# Edits to an antibody Fv against a FeoA-like protein

The target is a ferrous iron transporter FeoA-like domain-containing protein from unclassified Candidatus Margulisiibacteriota.

Target sequence: MFPLVMLNVGELAQVSEVFYRQTGDDVYLERLESMGIRSGREISVVTNNRNGPLVVLVGNSRIALARNIAKKIMVRRI

Starting Fv, numbered sequentially along each chain: VH: QVHLEESGGGLVKPGGSLRLSCVASGFTFDDYDMSWIRQAPGKGLEWLSYILGGDAFTSNADSMKGRFTISRDNARSSLYLQVHSLRVEDTAVYYCARLDQDDDDSGYFFLHWGQGTLVTVSS VL: QSALTQPPSASGTPGQRVTISCSGSSSNIGRNYVHWYQQLPGTAPKLLIYSNNKRPSGVPDRFSGSRSGTSASLAISGLRSEDEADYYCAAMDRDTVNYVFGTGTKVTVL

All structures and outcomes here are computed rather than measured, and real binding may differ.

## 1. VH D103E and VL R94Y

Together, VH D103E and VL R94Y are predicted to improve binding. In CDR-H3, E103 keeps the backbone hydrogen bond to target N51 but loses the salt bridge to target R50. In CDR-L3, R94 bridged to target E11 but lay near the like-charged target R77; Y94 packs against both and makes a backbone hydrogen bond with R77. Relief of repulsion may contribute, though neither edit is isolated. This mutant becomes the baseline.

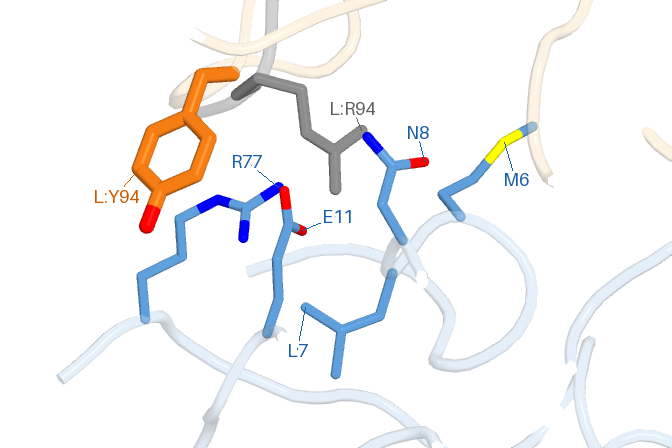
VL R94Y beside target M6, N8, E11 and R77, with the old side chain gray, the new one orange and target residues blue. In every panel, a dashed line is a polar contact in that particular model; only those that persist from model to model count as bonds in the text.

## 2. VH E103N and VL Y33L

Combining VH E103N with VL Y33L is predicted to impair binding. The shorter N103 gives up the hydrogen bond and packing with target N51, while L33 in CDR-L1 loses the tyrosine's faint contact with target N8. VH Q101 and S106 also shed hydrogen bonds, suggesting a looser CDR-H3.

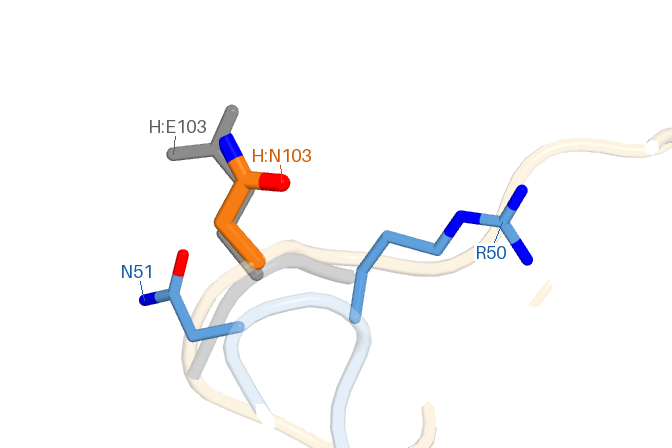
VH E103N with target R50 and N51.

## 3. VH Y32F and VL Y94F

VH Y32F and VL Y94F each remove a hydroxyl, and the pair is predicted to impair binding. In CDR-H1, F32 no longer rests on target R50. F94 still packs against target E11 and R77 but lacks the backbone hydrogen bond. Either hydroxyl may matter among these charged neighbors.

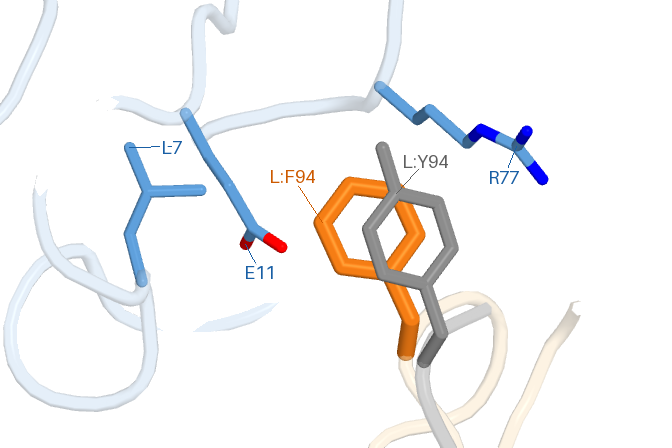
VL Y94F with target L7, E11 and R77.

## 4. VH D33Q

The single edit VH D33Q is predicted to impair binding severely. The CDR-H1 aspartate formed a salt bridge with target K71, and the mutant cannot be placed reliably on the target. Glutamine presumably surrenders that attraction without offering anything in return.

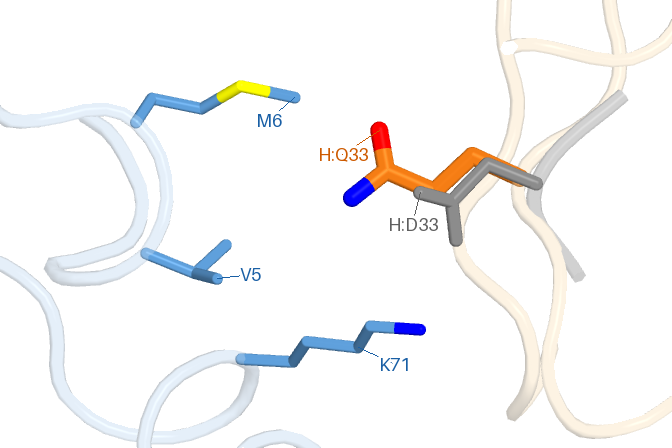
VH D33Q, laid onto the earlier design's pose, with target V5, M6 and K71.

## 5. VH E103G

With VH E103G, the prediction is greatly impaired binding. Glycine loses the packing and backbone hydrogen bond at target N51, and nearby VH Q101 lets go of target N48 and N49. Added flexibility probably unsettles the loop, which would explain how removing a side chain costs a backbone bond.

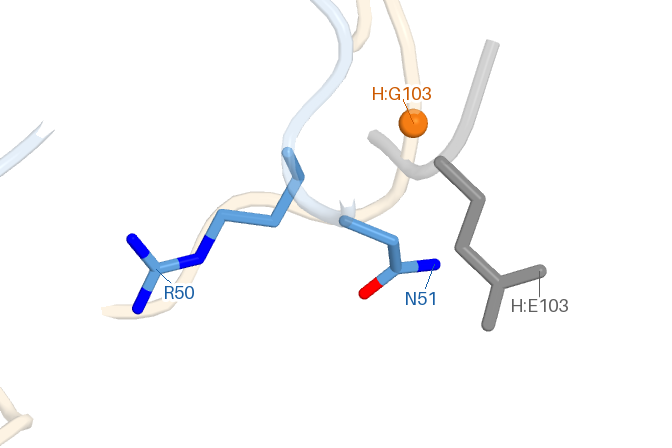
VH E103G with target R50 and N51.

## 6. VH D102T and VH Y108F

Two CDR-H3 edits, VH D102T and Y108F, are jointly predicted to impair binding. T102 preserves the main-chain hydrogen bond with target R50. F108 still packs on target M6 but cannot hydrogen-bond to target R67 or the backbone of target V5. The missing hydroxyl is the likelier cause, although it is not tested alone.

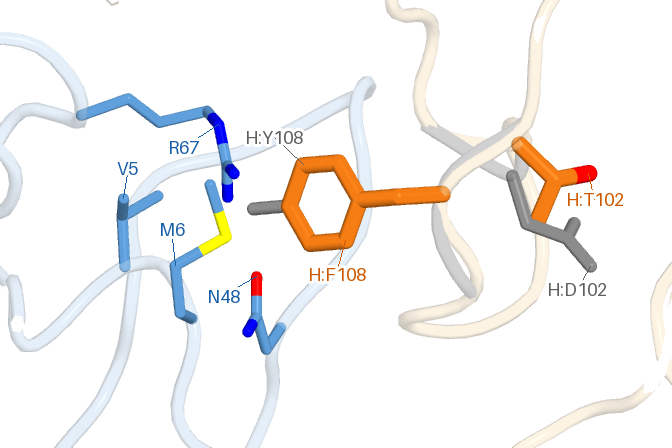
VH Y108F and D102T with target V5, M6, N48 and R67.

## 7. VH S106G

VH S106G is predicted to impair binding. This CDR-H3 serine packed against target N8 and hydrogen-bonded to the backbones of target V9 and N48; glycine holds none of them. VH D105 picks up contacts with V9 and N48, but apparently cannot replace the small polar anchor.

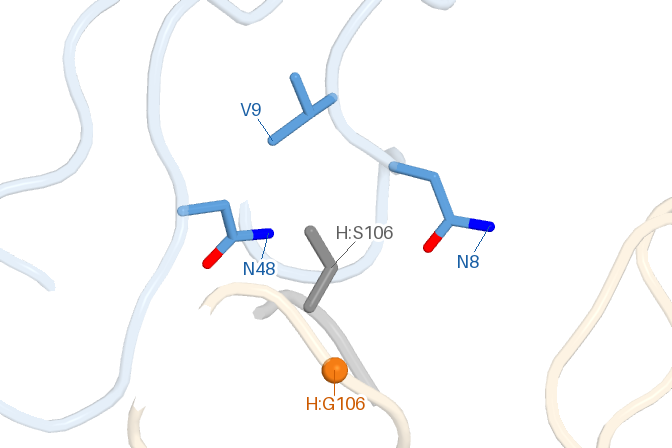
VH S106G with target N8, V9 and N48.

## 8. VH S106G and VL Y33V

Pairing VH S106G with VL Y33V is predicted to impair binding sharply. The serine's contacts vanish again, V33 does not reach target N8, and VH D102 loses its main-chain bond to target R50. The drop exceeds that for S106G alone, so VL Y33 may support the interface despite hardly meeting the target.

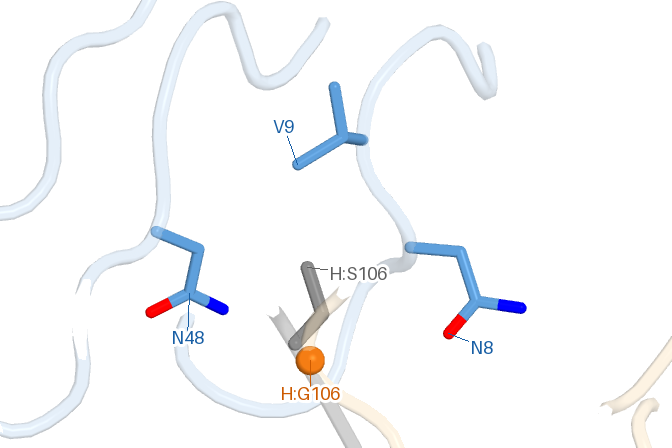
VH S106G with target N8, V9 and N48.

## 9. VH L52Y and VL Y33F

A large impairment of binding is predicted for VH L52Y with VL Y33F. In CDR-H2, L52 packed against target P3, M6 and K71; tyrosine engages only K71, adding a hydrogen bond to its backbone. F33 still just grazes target N8. The binder shifts, pulling VH Y50 off M6 and VH F57 off target F2 and P3. The ring may be too bulky for the leucine's place.

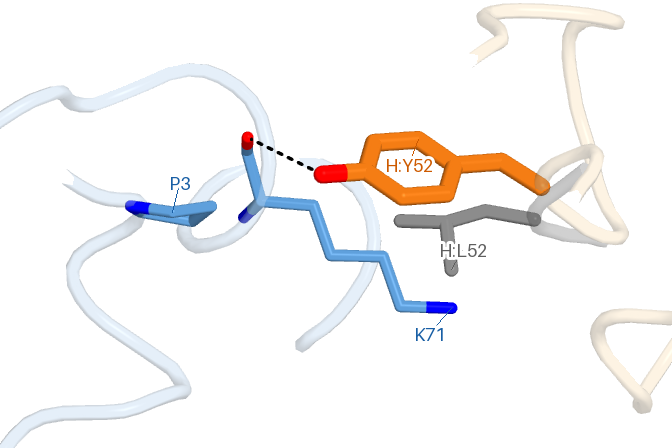
VH L52Y with target P3 and K71, the old binder laid onto the new pose.

## 10. VL D95W

VL D95W is predicted to leave binding essentially unchanged. The CDR-L3 aspartate only brushed target F2 and R77, whereas tryptophan packs on R77. That extra contact brings no evident benefit, and the baseline keeps D95.

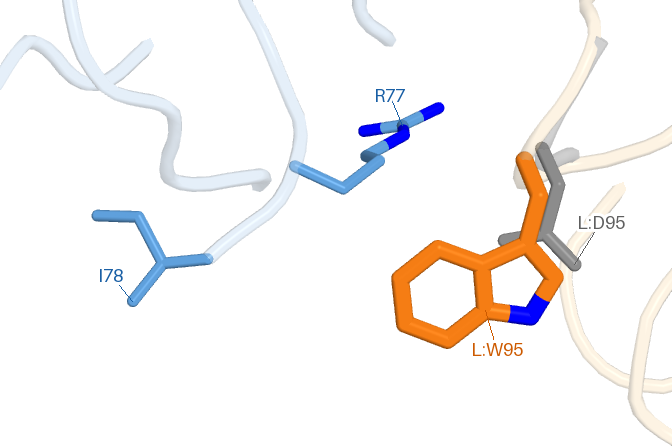
VL D95W with target R77 and I78.

## 11. VL M92R

VL M92R is predicted to improve binding. The CDR-L3 methionine simply packed on target M6. Arginine retains this packing and adds hydrogen bonds to the M6 backbone and target N8. A long aliphatic stem ending in hydrogen-bond donors seems well suited to this boundary between nonpolar and polar surface. R92 joins the baseline.

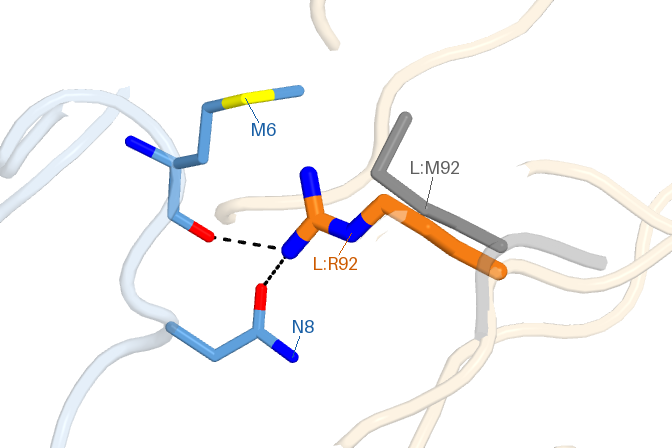
VL M92R with target M6 and N8.

## 12. VH D33H and VH E103Q

The mutant carrying VH D33H and E103Q is predicted to impair binding strongly. H33 packs on target K71 without the former salt bridge. E103, which in the current baseline bridges to target R50, becomes a glutamine holding only target N51. Losing two charge pairs with little compensation is a plausible cause.

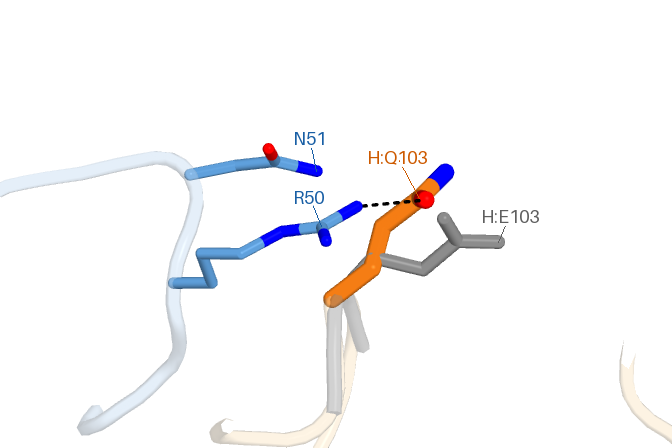
VH E103Q with target R50 and N51.

## 13. VL R92N and VL Y94S

Introducing VL R92N and Y94S is predicted to impair binding severely, leaving no dependable model of the complex. R92 held target M6 and N8, and Y94 covered target E11 and R77. The smaller replacements probably fall short of these partners, though their separate effects are unknown.

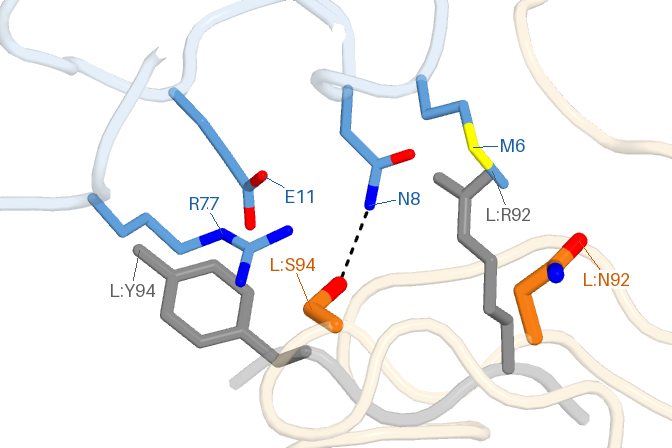
VL Y94S and R92N with target M6, N8, E11 and R77.

## 14. VH D102N and VH E103K

For VH D102N with E103K, impaired binding is predicted. The backbone hydrogen bonds to target R50 and N51 survive, but K103 loses the salt bridge and packing with R50. Replacing two acids with an amide and a base likely makes the loop a poorer match for that arginine.

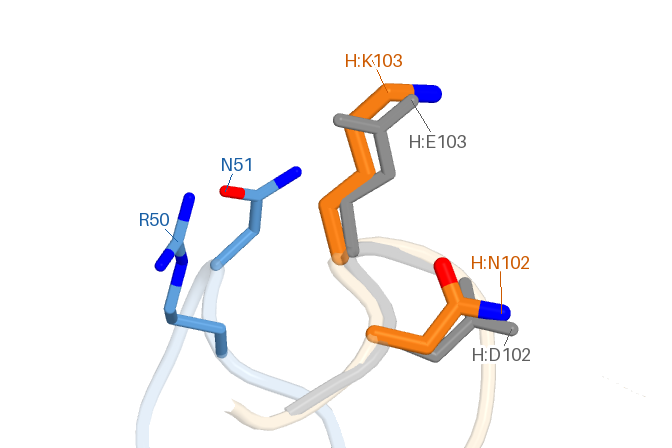
VH E103K and D102N with target R50 and N51.

## 15. VH D33F and VH D104T

VH D33F with D104T is predicted to improve binding. F33 abandons the salt bridge to target K71 and packs on target V5 and M6, while VH Y108 also gains packing on V5. In CDR-H3, T104 skims target N49 much as aspartate did. Nonpolar packing may repay the lost charge pair as glutamine and histidine did not, but F33 is not tested alone. Both edits enter the baseline.

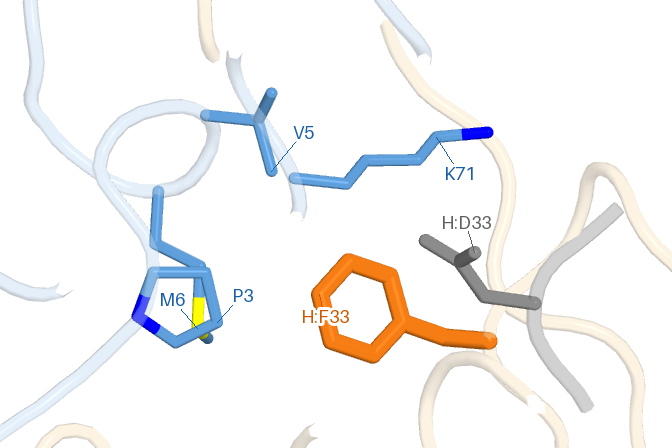
VH D33F with target P3, V5, M6 and K71.

## 16. VH D55G and VH D105N

Together, VH D55G and D105N are predicted to impair binding. Position 55 in CDR-H2 has no lasting target contact with either residue, and position 105 remains at the fringe of target N48 and N49. These contacts do not explain the result, although VH Q101 and S106 each lose a hydrogen bond.

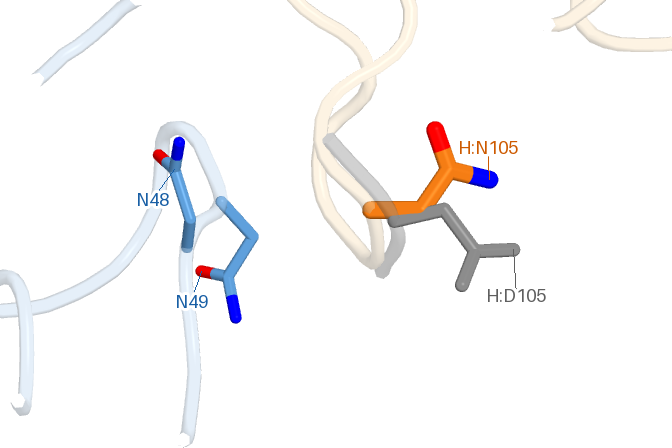
VH D105N with target N48 and N49.

## 17. VL R31Y

On its own, VL R31Y is predicted to impair binding greatly. Both the old and new CDR-L1 side chains make only glancing contact with target N8 and E11, leaving the drop unexplained. Longer-range attraction between the arginine and E11 is one possibility.

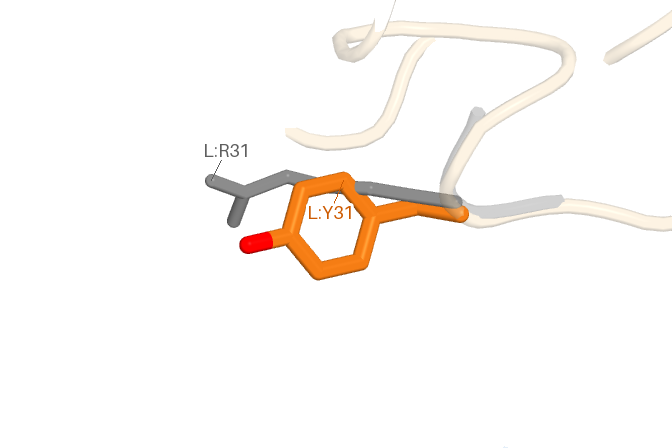
VL R31Y, with no target residue close enough to be drawn.

## 18. VH D105N and VL R31Y

VH D105N with VL R31Y is predicted to impair binding by a wide margin. N105 stays peripheral to target N48 and N49, and Y31 now packs on target E11, while VH Q101 and S106 each lose a hydrogen bond. Since R31Y alone also causes a large drop, it may account for much of this one.

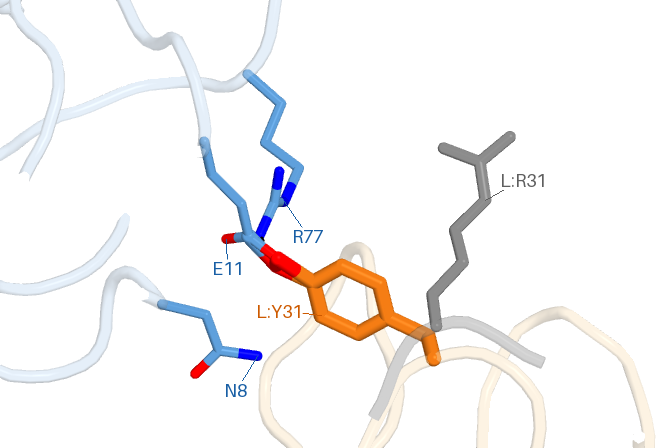
VL R31Y with target N8, E11 and R77.

## The best design and what the target asks of a binder

Mutant 15 is the best design, carrying VH D33F, D103E and D104T with VL M92R and R94Y. Its interface is modelled with confidence, and it is predicted to bind far better than the starting Fv.

Final sequence: VH: QVHLEESGGGLVKPGGSLRLSCVASGFTFDDYFMSWIRQAPGKGLEWLSYILGGDAFTSNADSMKGRFTISRDNARSSLYLQVHSLRVEDTAVYYCARLDQDETDSGYFFLHWGQGTLVTVSS VL: QSALTQPPSASGTPGQRVTISCSGSSSNIGRNYVHWYQQLPGTAPKLLIYSNNKRPSGVPDRFSGSRSGTSASLAISGLRSEDEADYYCAARDYDTVNYVFGTGTKVTVL

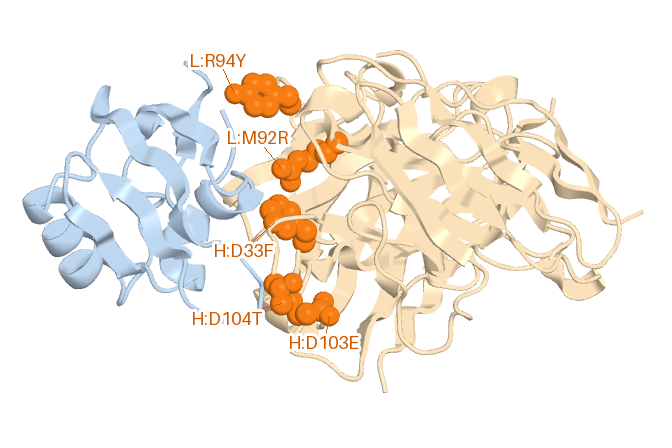
The final complex, with the target pale blue, the binder pale orange and side chains that differ from the start as orange spheres.

The predictions favor covering the target's nonpolar F2, P3, V5 and M6 with hydrophobic side chains: aromatics at VH 33, 50 and 57, leucine at VH 52 and valine at VL 97. Around this patch, they favor residues that both pack and hydrogen-bond. VL R92 serves target M6 and N8, VL Y94 serves target E11 and R77, and VH Y108 serves target V5 and R67.

The target's N48–N51 loop is best met by a polar, well-ordered CDR-H3, with glutamine at VH 101, acids at VH 102 and 103, and serine at VH 106.

The predictions disfavor glycine at VH 103 or 106 and glutamine at VH 33. From paired edits, they also caution against a ring at VH 52, short side chains at VL 92 and 94, and removing the interface tyrosines' hydroxyls. VL R31 and Y33 appear worth keeping, even though they make little direct contact.